User: Which surface of the target, an antirepressor protein C-terminal domain-containing protein, does this nanobody cover?

Target: MGRRNHGDYVYTLKQAARLIGYHEHEFIDLMIERGILYQVCLTLYPKAKYLQEKLFIIMTDENQVNHSFVTDKGVNYLRDNL

Starting binder: QWQLVESGGGLVQAGGSLRLSCTASGFTVSDALMAWYRQTAGNEREWVAFIIGKDYIGYAKSVKGRFTISRDNAKNTVYLQMNSLKPEDTAVYYCATVDENPPNGRAPAYWGQGTPVTVSS

In silico complex, binder last:
Amino acid sequence: MGRRNHGDYVYTLKQAARLIGYHEHEFIDLMIERGILYQVCLTLYPKAKYLQEKLFIIMTDENQVNHSFVTDKGVNYLRDNL
Amino acid sequence: QWQLVESGGGLVQAGGSLRLSCTASGFTVSDALMAWYRQTAGNEREWVAFIIGKDYIGYAKSVKGRFTISRDNAKNTVYLQMNSLKPEDTAVYYCATVDENPPNGRAPAYWGQGTPVTVSS
Repeated sequence: MGRRNHGDYVYTLKQAARLIGYHEHEFIDLMIERGILYQVCLTLYPKAKYLQEKLFIIMTDENQVNHSFVTDKGVNYLRDNL
Repeated sequence: QWQLVESGGGLVQAGGSLRLSCTASGFTVSDALMAWYRQTAGNEREWVAFIIGKDYIGYAKSVKGRFTISRDNAKNTVYLQMNSLKPEDTAVYYCATVDENPPNGRAPAYWGQGTPVTVSS
């Protein structure tokens, strides 16, 4: 489901979509439309304010590629505001 | 109109330090994603570090603990302090930025000219 990050759970965008009740592509398109995420090349980033509010985190994979993850707080926020 | 100018690169022995600077014009660094990338010959550019918004900072695993990204909003400048340099850190270092408010959700990256860093054994 999610994975631990310093004692807290975080979710991929696919996992978060599932938890909230969206198909993954619908979820991502909506977040871009609402100005929550933006795309740089093939990578999706949250706007700075959502990182500051700890709704998302960014983690780097073994290939030095950055990925946005949704926190528990982020899931609750998105469930209530999308 | 958006411009980034890197400086501070050079030749240094392993174990040494360098501080790279990236000065922006045409936009404010405090509201942007600012990043450092590096590139060796024949390879894709590799992400090194970012600073997003006020204080959201991340580092590539290979530089964490040795490199520090910081920002001076008064000078509209982002820095990369590189300590404990290794020969593997030899690359051209690029500063990059992205506007988080693109008109269609898709944001082009803007790049500086690059500053070469050579770390000798």

Expert: It covers a largely hydrophobic face formed by strands and an adjoining helix. Every structure and outcome here is a computed prediction, not a measurement. Numbering is sequential along each chain, without an antibody scheme. Each variant is built on and compared with the reference, the best design so far, and a swap is kept only if it ranks higher.

User: The binder's Ile52, in CDR2, rests against the target's Ala48 and Leu51. What does Ile52Leu do?

Expert: It scores far below the reference, with no reliable binding pose. Both side chains are hydrophobic and similar in size, so the position of the branch probably matters.

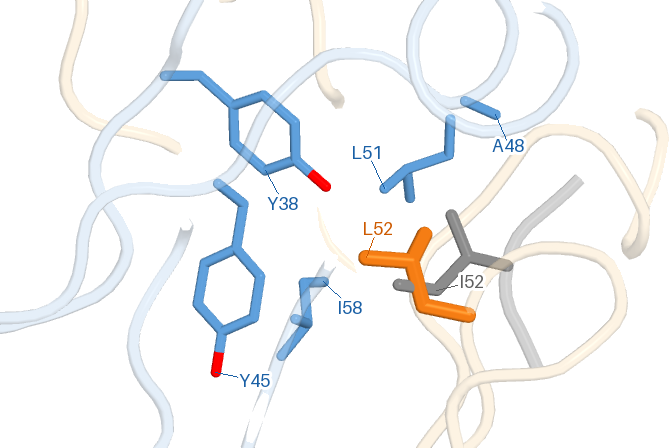
Ile52Leu, with the old side chain in gray, the new one in orange, and target residues including Ala48 and Leu51 in blue. Each close-up shows one of several predicted models, with close polar atoms joined by dashes; some don't hold up in repeat predictions, and the text doesn't count them.

User: In CDR3, Asn101 hydrogen-bonds to the target's Lys47. How about Asn101Glu?

Expert: That ranks far lower, and the binder's placement becomes uncertain. Glutamate could in principle pair with lysine, but a second negative charge beside the binder's Glu100 may disturb the loop.

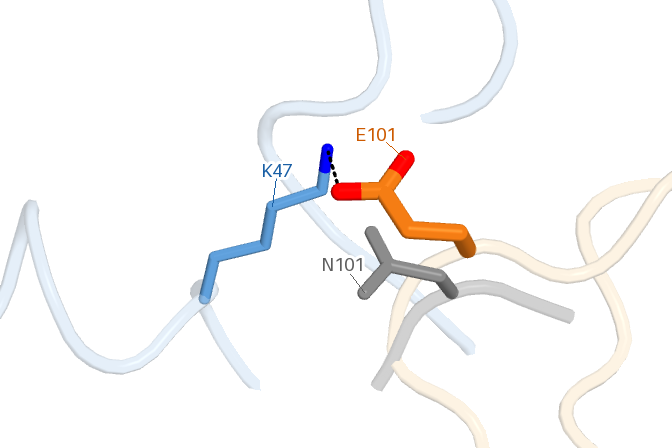
Asn101Glu beside target Lys47.

User: Gly105 in CDR3 shares a backbone hydrogen bond with target Gln39. What happens with Gly105Leu?

Expert: The variant scores far below the reference and has no dependable pose. The loop may need glycine's flexibility or lack room for a side chain here.

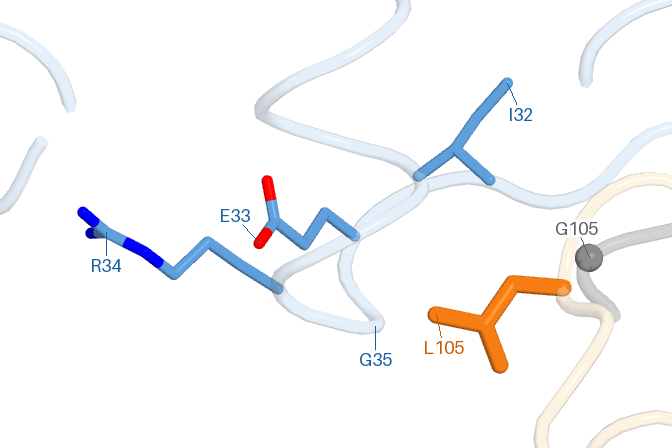
Gly105Leu with target Ile32, Glu33, Arg34 and Gly35.

User: And Pro102Ile, where the CDR3 proline lies against target Tyr38?

Expert: It ranks much lower, without a convincing complex. Isoleucine is also nonpolar, which suggests that proline contributes by constraining the loop's shape.

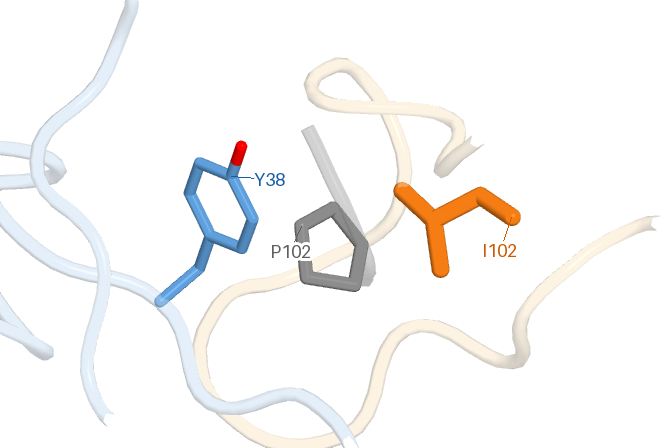
Pro102Ile beside target Tyr38.

User: Gly53 in CDR2 only grazes target Ala48. How does Gly53Val fare?

Expert: It scores far below the reference, and no clear pose emerges. Valine may crowd the target's helix or strain the CDR2 turn, so a light contact need not mean spare room.

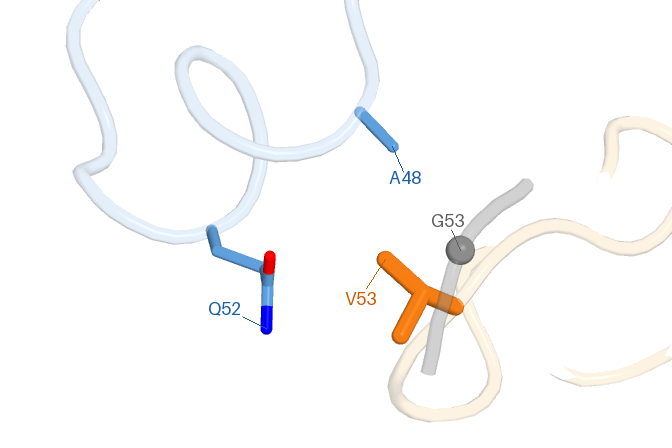
Gly53Val with target Ala48 and Gln52.

User: Tyr56 in CDR2 packs against target Leu51 and Ile58 and hydrogen-bonds to the Ile58 backbone. What about Tyr56Ser?

Expert: This one ranks lower. Serine merely brushes Leu51, apparently too short to reach Ile58. New contacts from binder Ile52 to target Tyr45 and binder Lys54 to target Gln52 do not make up the difference, nor does a salt bridge from binder Asp55 to the target's own Lys54.

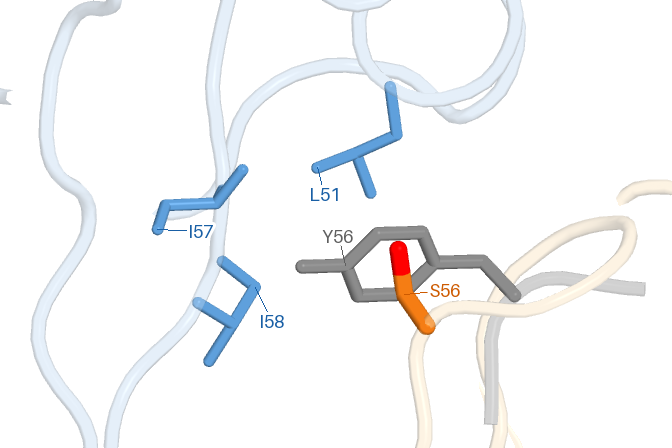
Tyr56Ser with target Leu51, Ile57 and Ile58.

User: Glu100 in CDR3 touches target Tyr38 and Lys47 and hydrogen-bonds to the backbone of Ala48. Where does Glu100Leu land?

Expert: It scores far below the reference, with no trustworthy pose. Leucine's side chain cannot accept a hydrogen bond, so the loop probably loses an anchor.

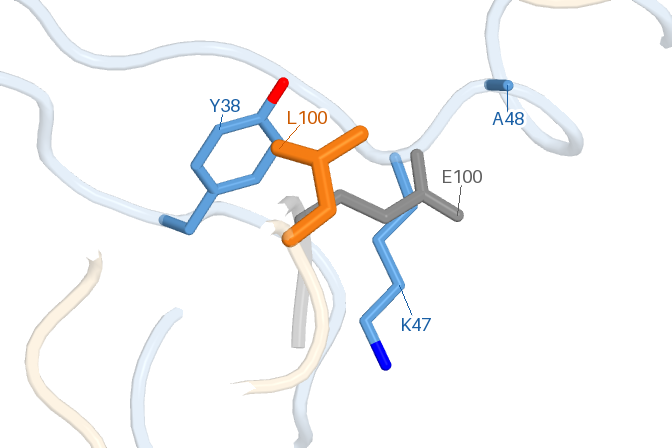
Glu100Leu laid onto the earlier design's pose, with target Tyr38, Lys47 and Ala48.

User: Phe50 in CDR2 sits against target Ile58 and Asn66. What does Phe50Leu give?

Expert: The variant ranks lower, and its docking is uncertain. The smaller leucine may cover this stretch of strands less well than a flat ring.

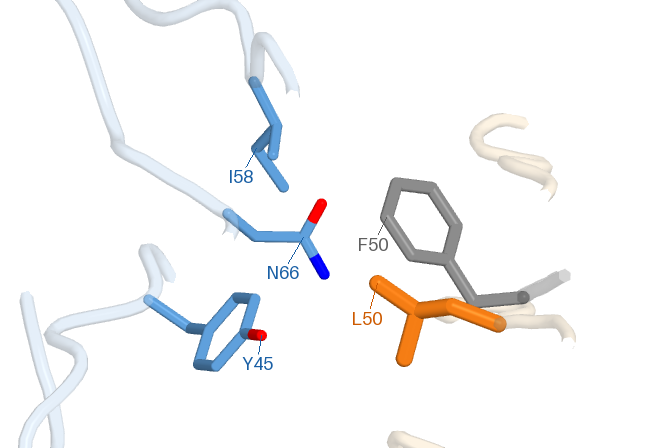
Phe50Leu with target Tyr45, Ile58 and Asn66.

User: Back at binder Gly105, with its backbone bond to target Gln39, what about Gly105Asp?

Expert: It ranks far lower and lacks a settled pose. A charged and a hydrophobic replacement fare alike, pointing to a need for glycine's small size or backbone freedom.

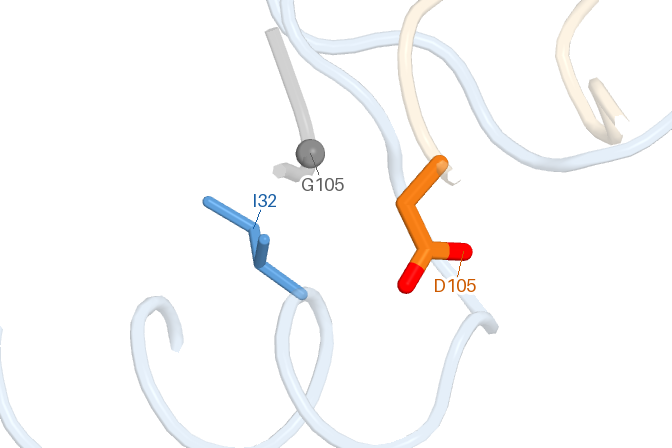
Gly105Asp laid onto the earlier design's pose, with target Ile32.

User: Leu33 in CDR1 contacts target Tyr45. How does Leu33Phe compare?

Expert: It scores far above the reference and takes its place. Phenylalanine reaches target Tyr38 and Val40 as well as Tyr45, probably filling this aromatic, hydrophobic patch more completely. The binder's framework Tyr37 also gains packing against target Val40 and Cys41 and a hydrogen bond to Tyr45. In exchange, CDR3 gives up the packing of Val98 on target Val40 and of Pro102 on target Tyr38, along with the bond from Asn101 to target Lys47.

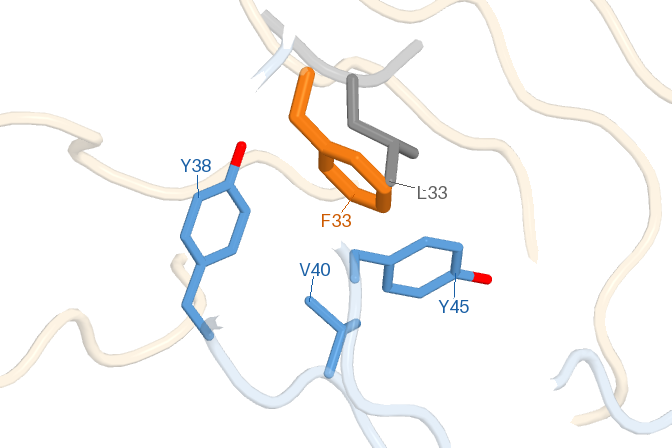
Leu33Phe with target Tyr38, Val40 and Tyr45.

User: Binder Asn101 now only skims target Lys47. What does Asn101Arg do?

Expert: It ranks higher, making Leu33Phe+Asn101Arg the reference. Arginine has no lasting contact with the target, and binder Ala107 loses its packing against target Tyr38, so the contacts do not explain the gain.

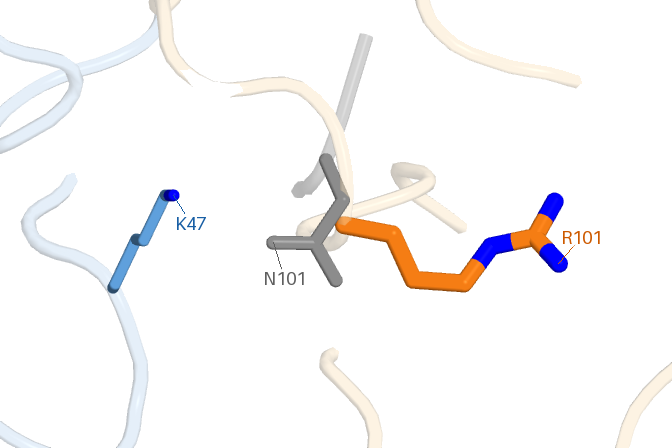
Asn101Arg with target Lys47.

User: Ala109 in CDR3 rests on target Val40. And Ala109Leu?

Expert: That scores far below the reference. Leucine still meets Val40, but packing is lost between binder Glu100 and target Lys47, and between binder Trp111 and target Cys41. The added bulk may push neighboring parts of the interface apart.

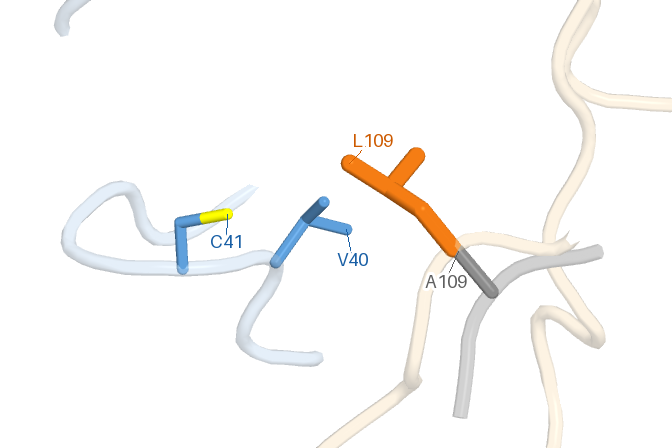
Ala109Leu with target Val40 and Cys41, the old binder laid onto the new pose.

User: What about Tyr56Asp, replacing the binder ring that lies on target Leu51 and Ile58?

Expert: It ranks far lower, with no reliable placement. Like serine, aspartate removes the ring, and it also brings a charge that probably suits this hydrophobic spot poorly.

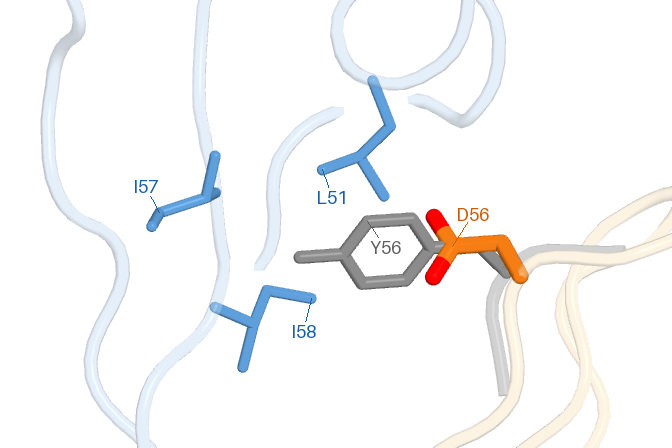
Tyr56Asp laid onto the earlier design's pose, with target Leu51, Ile57 and Ile58.

User: Binder Ile52 now touches target Tyr45, Ala48 and Leu51. How does Ile52Ser do?

Expert: The variant scores far below the reference, and the complex is poorly defined. Small, polar serine likely leaves unfilled a hydrophobic space that isoleucine's shape fits closely.

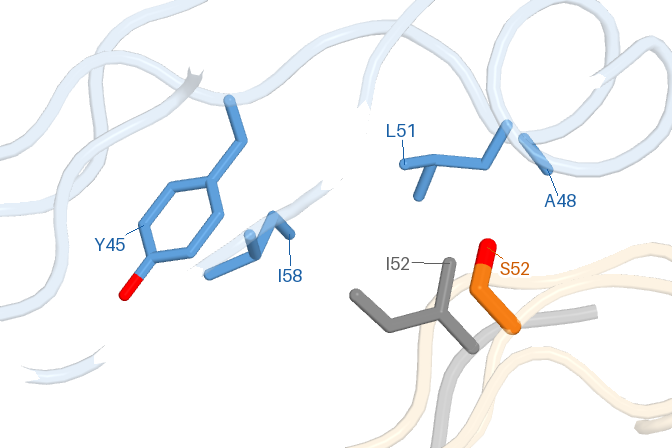
Ile52Ser with target Tyr45, Ala48, Leu51 and Ile58.

User: In this reference, binder Phe33 lies against target Val40 and Tyr45. What happens with Phe33Tyr?

Expert: It ranks much lower. Tyrosine keeps Tyr45 but loses Val40, and binder Ile52 parts from Tyr45, although binder Ala107 regains target Tyr38. The extra hydroxyl may be hard to accommodate in a snug, nonpolar site.

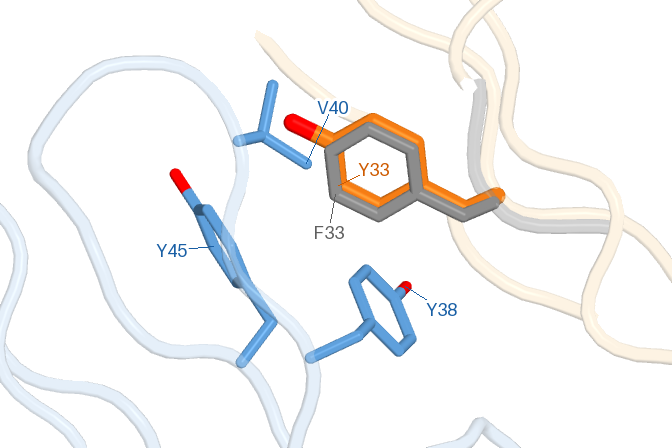
Phe33Tyr with target Tyr38, Val40 and Tyr45.

User: Arg106 in CDR3 leans on target Ile32 and forms a salt bridge with Glu33. What does Arg106Tyr give?

Expert: It scores above the reference and is carried forward. Tyrosine packs against both Ile32 and Glu33 and hydrogen-bonds to Glu33, while binder Ala60 gains contact with target Gln64. Broader coverage of the helix may outweigh the loss of the salt bridge.

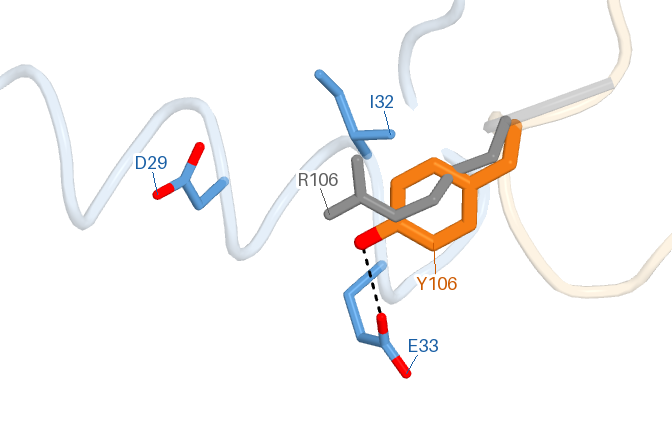
Arg106Tyr with target Asp29, Ile32 and Glu33.

User: Pro103 in CDR3 makes a backbone hydrogen bond with target Gly35. How about Pro103Thr?

Expert: This variant ranks lower. Threonine only brushes target Glu33, Arg34, Gly35 and Lys47. Binder Gly105 gains a backbone bond to target Glu33 and binder Ala107 meets target Tyr38, but binder Asn104 and Tyr106 lose their packing on the helix. Proline probably holds the loop in a shape that presents those two residues.

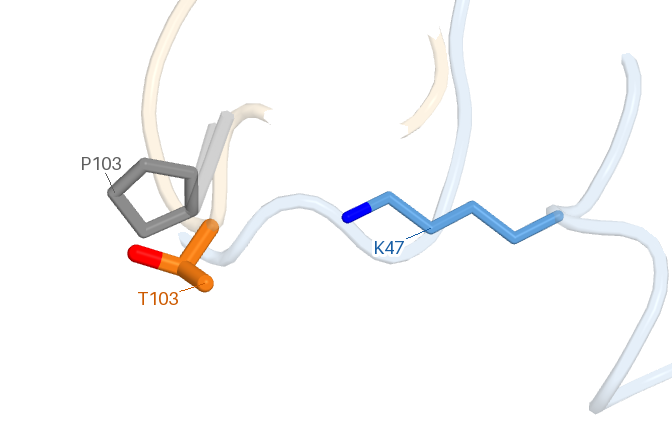
Pro103Thr with target Lys47.

User: Binder Tyr56 still contacts target Leu51 and Ile58 and bonds to the Ile58 backbone. What does Tyr56Phe do?

Expert: It scores below the reference. The ring now lies on target Leu51 and Gln52, with neither contact to Ile58. Binder Ala60 and Ser62 also lose contacts with target Gln64, and binder Glu100 loses its bond to target Ala48. The hydroxyl appears to fix the ring in place, and perhaps the wider interface with it.

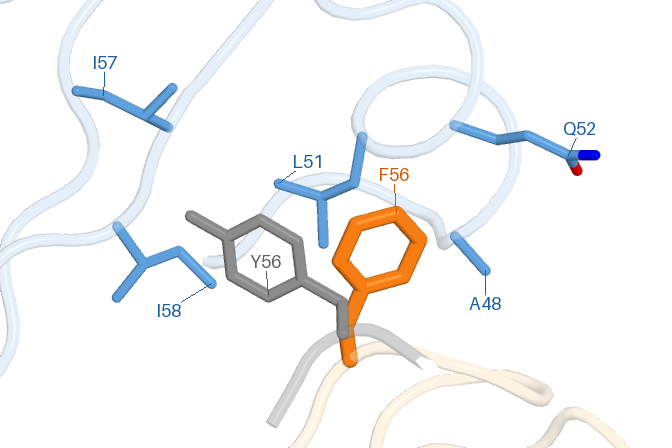
Tyr56Phe with target residues including Leu51, Gln52 and Ile58.

User: And Tyr56Lys, at that same contact with target Leu51 and Ile58?

Expert: It ranks far lower, leaving the pose in doubt. Lysine is long and can donate hydrogen bonds, but a flexible, charged chain seems a poor substitute for a rigid ring here.

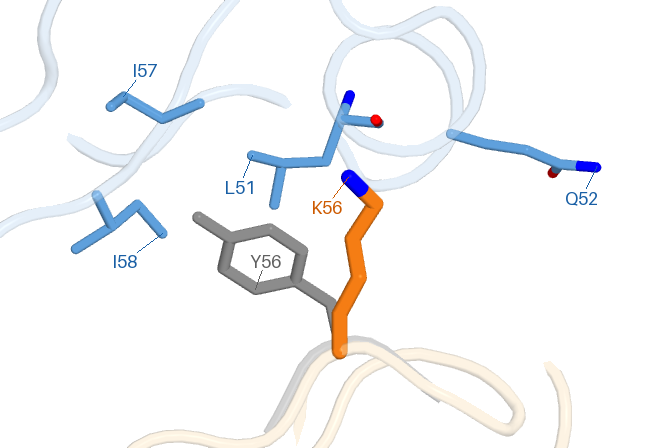
Tyr56Lys laid onto the earlier design's pose, with target Leu51, Gln52, Ile57 and Ile58.

User: Which design ranks highest overall?

Expert: Leu33Phe+Asn101Arg+Arg106Tyr, which scores far above the start and has a confidently predicted interface.

Final binder: QWQLVESGGGLVQAGGSLRLSCTASGFTVSDAFMAWYRQTAGNEREWVAFIIGKDYIGYAKSVKGRFTISRDNAKNTVYLQMNSLKPEDTAVYYCATVDERPPNGYAPAYWGQGTPVTVSS

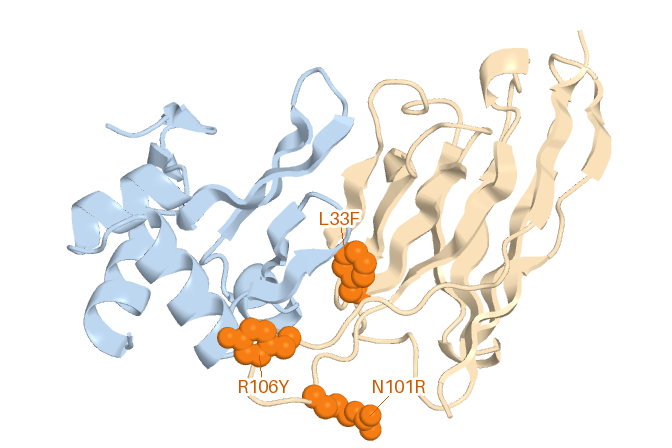
The final complex, with the target in pale blue, the binder in pale orange, and the side chains of Leu33Phe+Asn101Arg+Arg106Tyr as orange spheres.

User: What does this target want from a binder?

Expert: The predictions favor closely fitted hydrophobic side chains at the center: binder Phe33 on target Tyr38, Val40 and Tyr45, binder Phe50 on target Tyr45 and Ile58, and binder Ile52 on target Tyr45, Ala48 and Leu51. The framework's Tyr37, Trp47 and Trp111 extend that packing, though no variant tests them.

Around the center, they favor side chains that both pack and hydrogen-bond: binder Tyr56 and Glu100, reaching the target's backbone at Ile58 and Ala48 respectively, and binder Tyr106, reaching target Glu33. The binder's loops appear to need Gly53, Gly105, Pro102 and Pro103 for their shape, and Arg101 is preferred for no evident contact reason.

The changes to avoid in the binder are extra bulk at 53, 105 or 109, a hydroxyl on the ring at 33, leucine at 50, 52 or 100, serine at 52, glutamate at 101, and a charge or the loss of either ring or hydroxyl at 56.